# Reading the mutations of a nanobody against PqqD

Target, coenzyme PQQ synthesis protein D (PqqD) from Clostridium collagenovorans, possibly one domain of it: MIQDVIWETKGLIKKIEVINMEIKLNKNIVYRYESKLFGGKTFIFNINDQKILLSDILAFDILRLIENEARSVEEIICTMNEKYKRDISDKIRVFISKMCSNQILIQN

Starting nanobody, with residues numbered sequentially along the chain shown: QVQLQESGGGLVQSGGSLRLSCAASRNISRLYGTGWYRQAPGNQRELVASIYSSDYIEYVDSVKGRFTISRDIAENTVYLQMNSLNPEDTAVYYCKGKSVIRGRKYEYWGKGTQVTVSS

Co-folded model of the target and the binder:
Amino acid sequence: MIQDVIWETKGLIKKIEVINMEIKLNKNIVYRYESKLFGGKTFIFNINDQKILLSDILAFDILRLIENEARSVEEIICTMNEKYKRDISDKIRVFISKMCSNQILIQN
Amino acid sequence: QVQLQESGGGLVQSGGSLRLSCAASRNISRLYGTGWYRQAPGNQRELVASIYSSDYIEYVDSVKGRFTISRDIAENTVYLQMNSLNPEDTAVYYCKGKSVIRGRKYEYWGKGTQVTVSS
Repeated sequence: MIQDVIWETKGLIKKIEVINMEIKLNKNIVYRYESKLFGGKTFIFNINDQKILLSDILAFDILRLIENEARSVEEIICTMNEKYKRDISDKIRVFISKMCSNQILIQN
Repeated sequence: QVQLQESGGGLVQSGGSLRLSCAASRNISRLYGTGWYRQAPGNQRELVASIYSSDYIEYVDSVKGRFTISRDIAENTVYLQMNSLNPEDTAVYYCKGKSVIRGRKYEYWGKGTQVTVSS
């Protein structure tokens, strides 16, 4: 499970080290935000398996943040919490786990 | 450890402009946030502007439209362009950086640069 990759190591120190893992956008991934459909959706197309995922504006912000440079999960969380002015750490972790499971994001 | 060094302060007439620079000893792309704070005599240090790796930028209301924060990752430098200065902008300006390493948040401060705006 992708959640197991993030939480595979045990104990607090190991969870911190997994959180510090750098995540990057996989090759052959295309994404765009479409504001006019369904109140705004992020379309994520994986050319490798020809599957499409739908997500929200947070997905767009995260993908854009890391498209040119791998970043740690902790940096992504801190940056997005500042942008959204609230603690959305758990939502970000679930998103990253799902994207890793679908081969959209990979460990650097 | 990140060391920050401000420059570009000085004396300027009201209505004038200054550009502050903050050089970092390490790659600023590893700081999730950077910014400028100022402290006038008798006051607490206050936020002036912040820029985050997410491209989120924040300004205090009193400087909106007059100040512009930016950064140059290749030069490892954060800038504050200050236009239409007035005497109320007189303060020591400090550069701040934020990082997160192994679950711990760190803040780094420069030593400050004096900006004085004469009437």

Structures and binding outcomes alike are computed here, not measured, so every effect below is a prediction.

## Y52→D

The first parent, meaning the best design so far, is the starting nanobody. Its Y52, in CDR2, hydrogen-bonds to the target's E82 and packs against it. What happens when this large aromatic residue becomes a small, negatively charged aspartate?

Prediction: The mutation is expected to leave affinity about the same, and the parent stays as it is. D52 now packs on the target's T79 instead of E82. Nearby, the binder's S54 moves its packing from T79 to L65, Y56 loses its packing on E82 and K85, and R30 comes close to the like-charged R71 of the target. Aspartate and E82 are both negative, which probably explains why that contact goes, but the contacts do not show what makes up for it.

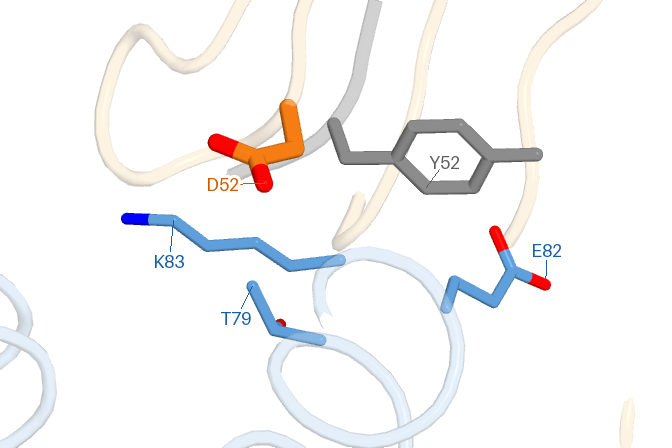
Y52→D beside T79, E82 and K83 of the target, with the old side chain gray, the new one orange and the target's residues blue. In every panel, a dashed line is a polar contact in that particular model; the discussion ignores those that don't recur across predictions.

## V100→P

V100 sits in CDR3 of the parent, where its nonpolar side chain packs on the target's E74 and C78. Does proline, also nonpolar but with a rigid ring tied into the backbone, serve as well?

Prediction: This mutant is expected to hurt binding, so V100 stays. The model does not settle on a reliable placement for it, which leaves no new contacts to read. A likely reason is that proline restricts the loop's backbone, so being nonpolar is not enough by itself.

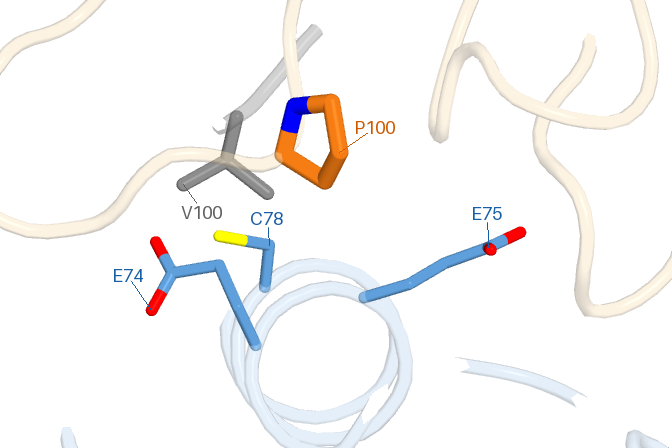
V100→P with E74, E75 and C78 of the target.

## V100→T

The same valine, still packed on the target's E74 and C78, is now replaced by threonine. The two side chains are close in size and shape, but threonine carries a hydroxyl group. Does that polarity matter?

Prediction: Threonine is expected to reduce affinity, and the parent keeps its valine. Again the binding arrangement cannot be modelled with confidence. Since size hardly changes, the added polarity is the probable cause, which suggests that the spot beside C78 prefers a purely nonpolar side chain.

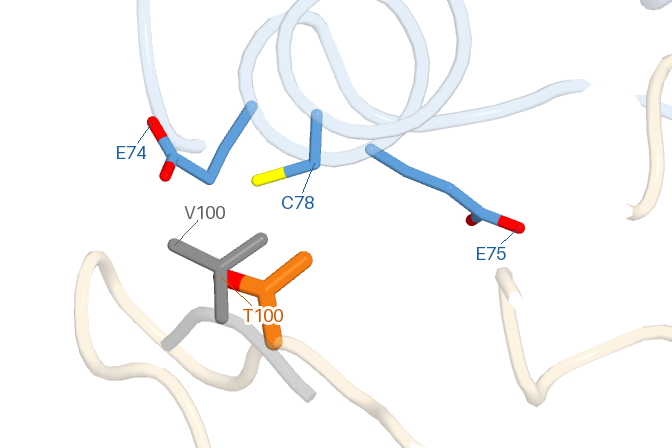
V100→T with E74, E75 and C78 of the target.

## K98→A

K98, also in CDR3, forms a salt bridge with the target's E82. Alanine removes both the length and the positive charge. How much does the parent depend on that pairing?

Prediction: Enough that its loss is expected to hurt binding; the parent is unchanged. No trustworthy complex emerges for the mutant. The simplest inference is that alanine leaves the negative charge of E82 without its partner from CDR3.

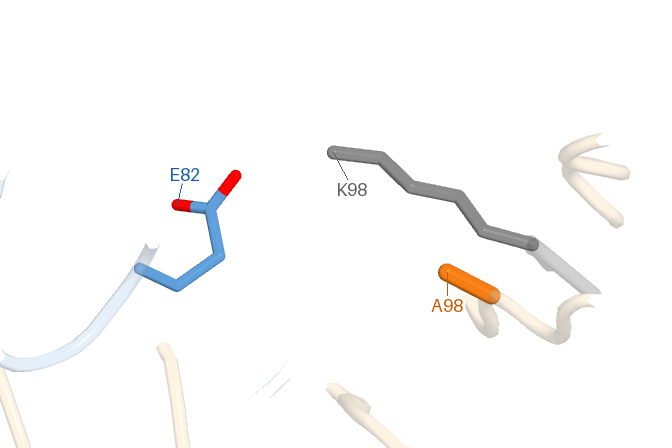
K98→A with E82 of the target.

## Y32→L

In CDR1, the parent's Y32 packs on the target's C78. Leucine is nonpolar too, but smaller and not aromatic. Can it take over?

Prediction: The mutation is expected to reduce affinity, and Y32 is kept. The mutant's position on the target stays uncertain, so its contacts cannot be compared. Leucine keeps the greasy character but not the broad ring, so the ring itself probably matters.

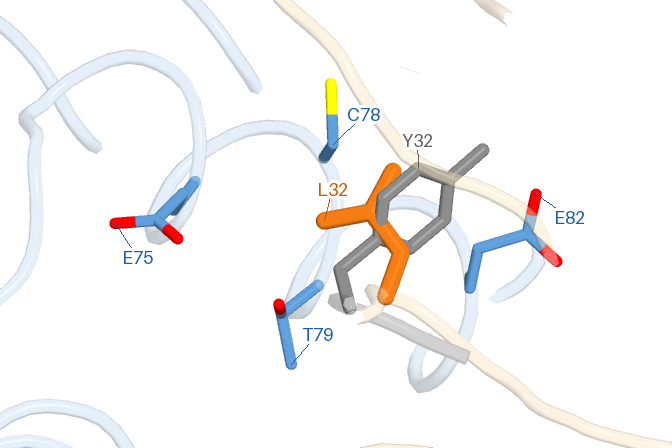
Y32→L with E75, C78, T79 and E82 of the target.

## Y32→A

Alanine at the same position cuts the side chain that packs on the target's C78 down to a single methyl group. Does the parent tolerate the space this leaves?

Prediction: Probably not, as the mutant is expected to hurt binding and is not carried forward. The model gives no dependable pose. Alanine offers far less surface than tyrosine, which is the likely reason.

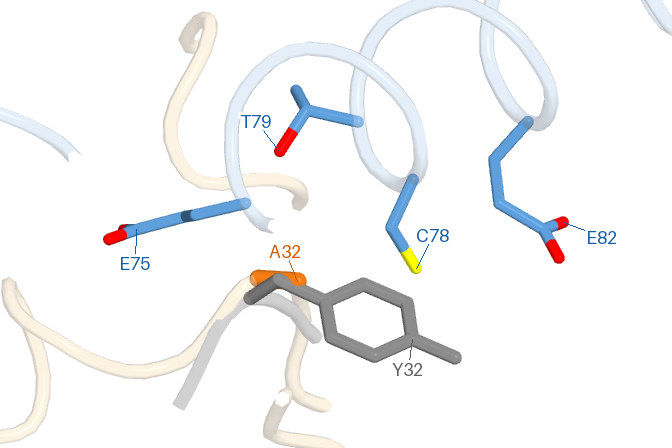
Y32→A with E75, C78, T79 and E82 of the target.

## Y56→Q

Y56, in CDR2, packs on the target's E82, K83 and K85 and hydrogen-bonds to K85. Glutamine is polar and can still form hydrogen bonds, but it has no ring. Is that a fair exchange?

Prediction: It is expected to reduce affinity, so the parent keeps Y56. Where the mutant would sit is not predicted reliably. Glutamine has neither the surface of an aromatic ring nor a charge to offer the two lysines, and this may be why it falls short.

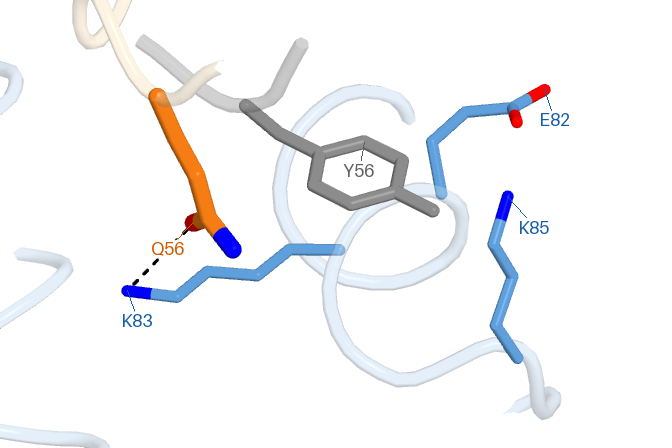
Y56→Q with E82, K83 and K85 of the target.

## Y32→R

Here arginine replaces the tyrosine that packs on the target's C78. It is long and positively charged, and the target's acidic E75 and E82 lie nearby. Could charge stand in for the ring?

Prediction: The mutant is expected to hurt binding, and Y32 remains in the parent. The computed complex is too uncertain to show whether arginine reaches either glutamate. Whatever the charge might offer, the aromatic ring is gone, and that fits the poor result.

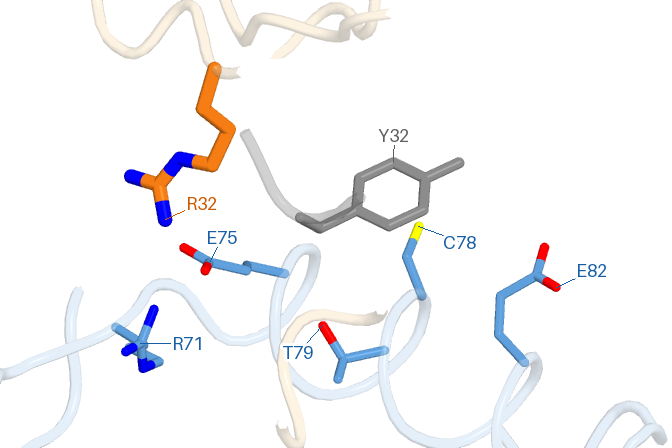
Y32→R, laid onto the earlier design's pose, with R71, E75, C78, T79 and E82 of the target.

## Y32→N

Asparagine is small, polar and uncharged. Can it replace Y32 against the target's C78?

Prediction: Affinity is expected to fall, and the parent does not change. As with the other replacements at this position, there is no firm pose to inspect. Asparagine lacks both the ring and most of the nonpolar surface, so weaker packing is the probable cause.

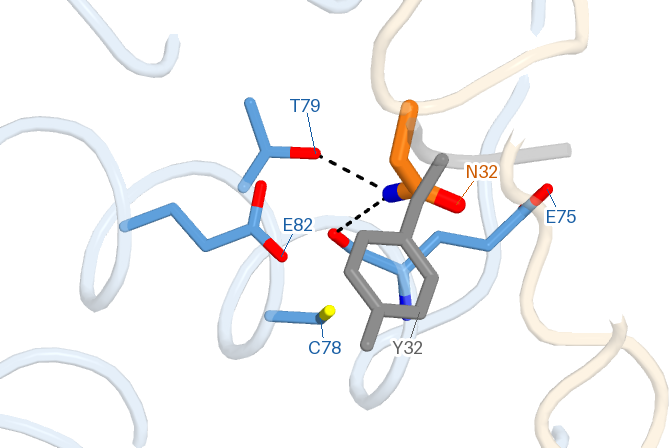
Y32→N with E75, C78, T79 and E82 of the target.

## S54→D

S54, in CDR2, packs on the target's T79. Aspartate is only slightly larger but brings a negative charge, right beside the binder's own D55. Does the parent accept it?

Prediction: The mutation is expected to hurt binding, and S54 stays. The model cannot place the mutant with confidence. Two neighboring negative charges may repel each other, although without a pose this is a tentative explanation.

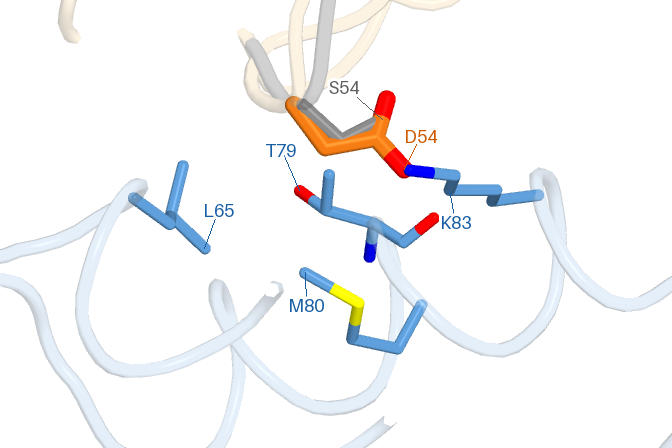
S54→D, laid onto the earlier design's pose, with L65, T79, M80 and K83 of the target.

## S53→A

The neighboring S53, also in CDR2, hydrogen-bonds to the target's T79. Alanine is about as small but cannot make that bond. What does the parent lose or gain?

Prediction: The mutant is expected to enhance affinity, and it becomes the new parent. A53 makes only light contact with the target's L65, R71 and T79, and S54 no longer packs on T79. The visible contacts therefore do not explain the improvement. At most, they suggest that the serine's hydrogen bond is worth little here.

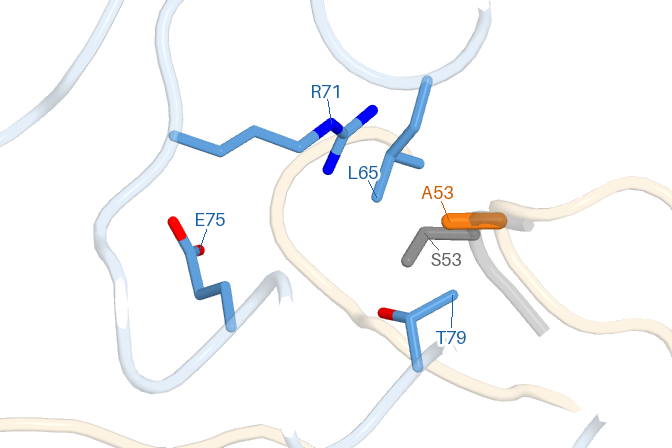
S53→A with L65, R71, E75 and T79 of the target.

## S29→N

The parent now carries A53. Its S29, in CDR1, hydrogen-bonds to the target's E69, while its backbone hydrogen-bonds to R71. Does the longer, polar asparagine add anything?

Prediction: Affinity is expected to stay about the same, so the parent keeps S29. N29 retains both contacts and adds a side-chain hydrogen bond to R71. One more polar contact apparently brings little net benefit, perhaps because it only replaces contacts with water.

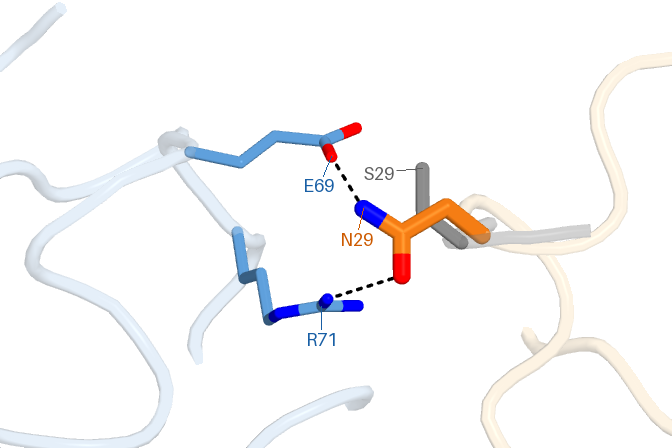
S29→N with E69 and R71 of the target.

## Y52→H

In the A53 parent, Y52 still hydrogen-bonds to the target's E82 and packs on it. Histidine is a smaller aromatic residue that can also form hydrogen bonds. Is it an equal substitute?

Prediction: Roughly equal, since the mutation is expected neither to help nor to hurt, and Y52 stays. H52 keeps both contacts with E82, and the binder's Y32 now packs on E82 as well. Against that, D55 loses its salt bridge with the target's R64, and Y56 loses its packing on E82 and K85. These gains and losses may roughly cancel.

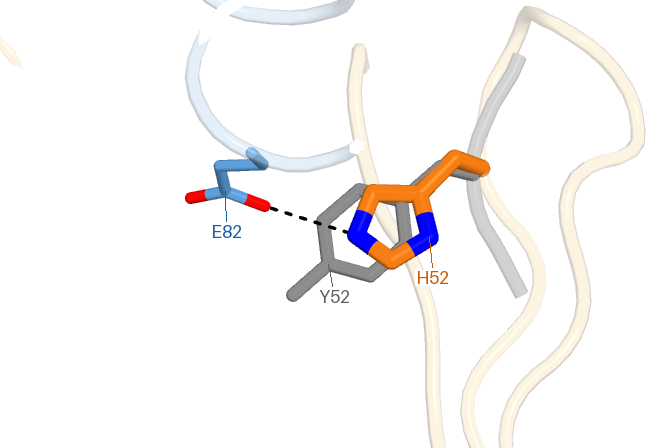
Y52→H with E82 of the target.

## Y56→D

Y56 of the A53 parent packs on the target's E82, K83 and K85. Aspartate gives up the ring and brings a negative charge. How does that suit this part of the target?

Prediction: The mutant is expected to help binding and becomes the parent, now with A53 and D56. D56 packs on the target's K83 and forms a salt bridge with it. Elsewhere, Y32 loses its packing on T79 and Y52 its hydrogen bond to E82. The likely benefit is the pairing of opposite charges, which the uncharged glutamine tried earlier could not provide, though that mutant was built on a different parent.

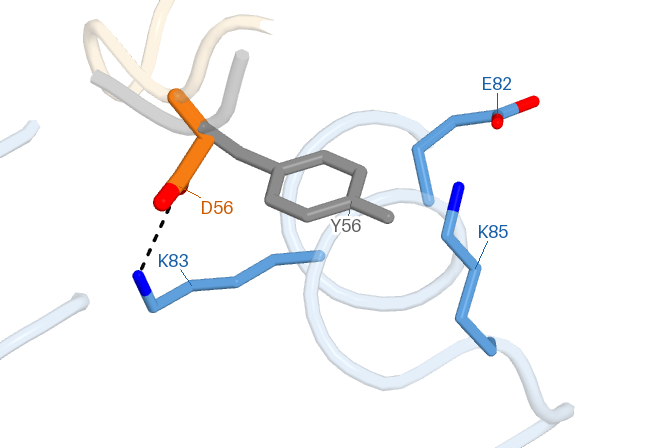
Y56→D with E82, K83 and K85 of the target.

## R30→T

R30, in CDR1, forms salt bridges with two acidic residues of the target, E22 and E75. Threonine is shorter and uncharged. What does the parent do without the arginine?

Prediction: Affinity is expected to drop sharply, and R30 is kept. No credible arrangement of the complex is found. Threonine cannot form a salt bridge with either glutamate, which is the probable reason for so large a loss.

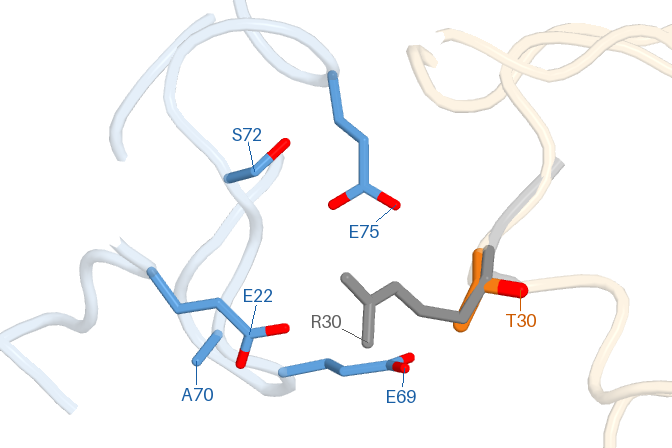
R30→T, laid onto the earlier design's pose, with E22, E69, A70, S72 and E75 of the target.

## S54→I

In the parent with A53 and D56, S54 makes only slight contact with the target's L65, T79 and M80. Isoleucine is much bulkier and nonpolar. Does it find more to hold on to?

Prediction: It is expected to hurt binding badly, and the parent is unchanged. I54 makes only slight contact with the target's R64 and L65. The backbone of R102 gains a hydrogen bond to E74, but S29 loses its hydrogen bonds to E69 and R71. The added bulk may disturb the fit around this loop, though these contacts alone do not account for the size of the loss.

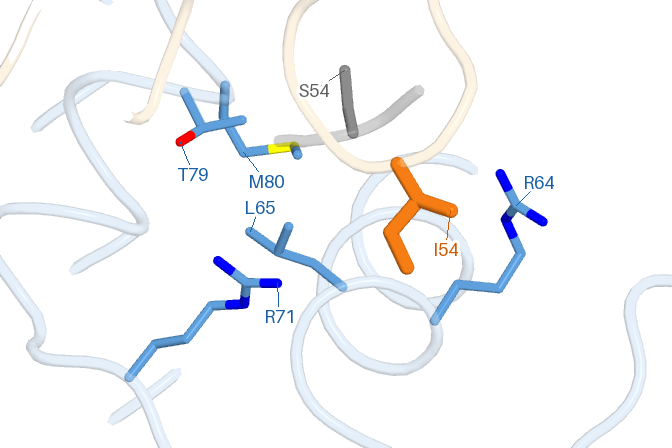
S54→I with R64, L65, R71, T79 and M80 of the target.

## K98→H

K98 still holds its salt bridge with the target's E82. Histidine is shorter and only weakly basic. Is a partial positive charge enough?

Prediction: The mutation is expected to reduce affinity, so the lysine stays. H98 keeps no lasting contact with the target. Its shorter reach and weaker charge are the likely reasons, in line with the earlier loss on changing K98 to alanine.

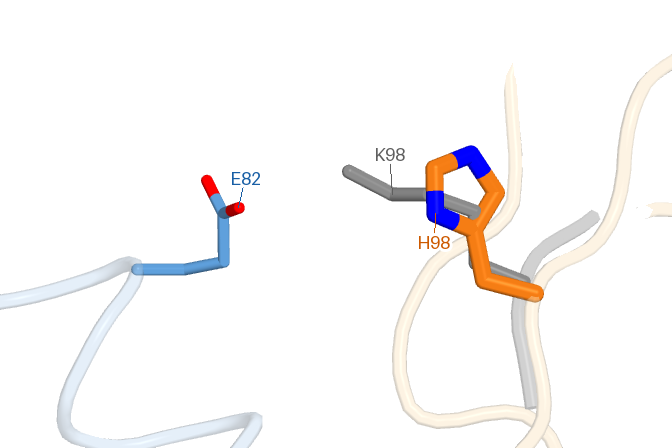
K98→H with E82 of the target.

## Y52→T

Y52 of the parent with A53 and D56 packs on the target's E82 but no longer hydrogen-bonds to it. Threonine is smaller, polar and uncharged. Does shrinking the side chain matter here?

Prediction: The mutant is expected to enhance affinity, and it becomes the parent. T52 touches the target's T79 and E82 only lightly, while the binder's Y32 regains packing on T79. The large ring at position 52 seems dispensable, but the contacts do not fully explain why threonine does better than tyrosine.

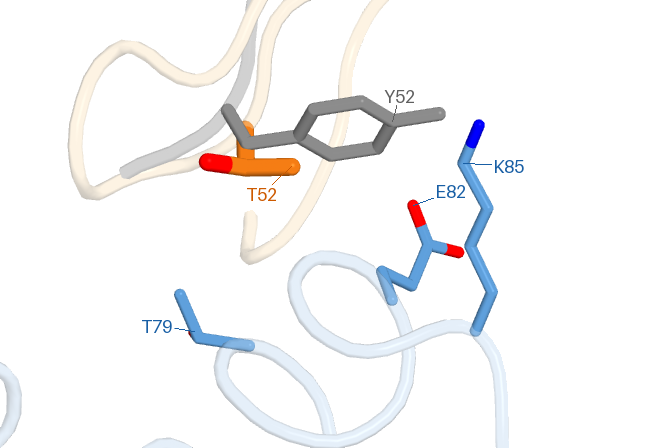
Y52→T with T79, E82 and K85 of the target.

## The best design

The overall best design carries S53→A, Y56→D and Y52→T, and its predicted affinity is far better than that of the starting nanobody.

Final sequence: QVQLQESGGGLVQSGGSLRLSCAASRNISRLYGTGWYRQAPGNQRELVASITASDDIEYVDSVKGRFTISRDIAENTVYLQMNSLNPEDTAVYYCKGKSVIRGRKYEYWGKGTQVTVSS

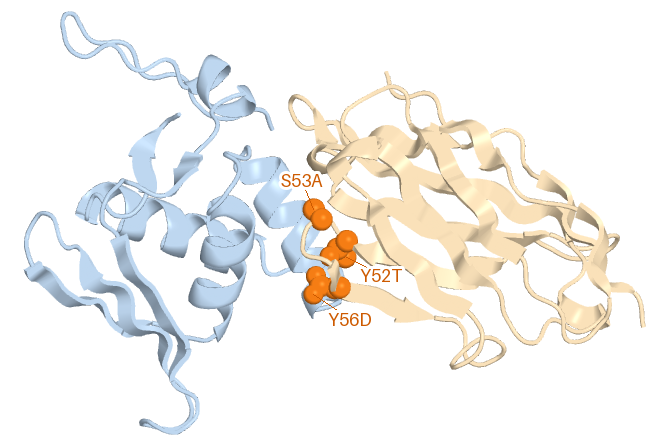
The whole final complex, with the target pale blue, the binder pale orange, and the side chains that differ from the start shown as orange spheres.

## What this target wants from a binder

The predictions favor positive side chains against the target's acidic residues. In CDR1, R30 pairs with E22 and E75, and in CDR3, K98 pairs with E82. Threonine at position 30, and alanine or histidine at 98, are all expected to hurt.

Around C78, they favor an aromatic residue at 32 and a compact nonpolar one at 100. Leucine, alanine, arginine and asparagine all fall short at 32, as do proline and threonine at 100.

The target's lysines favor negative partners. D56 pairs with K83, and E58 with K85, although E58 is never mutated here. The gain from D56 is seen only with A53 already present.

The middle of CDR2 seems to favor small side chains. Alanine helps at 53, and serine at 54 is better left alone, since aspartate and isoleucine are both expected to hurt there. Position 52 is tolerant: aspartate and histidine change little, and threonine helps, though only on a parent that already has A53 and D56. Position 29 accepts serine or asparagine about equally.

What the predictions advise against is removing charge at 30 or 98, giving up the ring at 32, making 100 polar or rigid, and adding charge or bulk at 54. They also caution against counting contacts: A53 and T52 both touch the target less than the residues they replace, yet both are expected to help.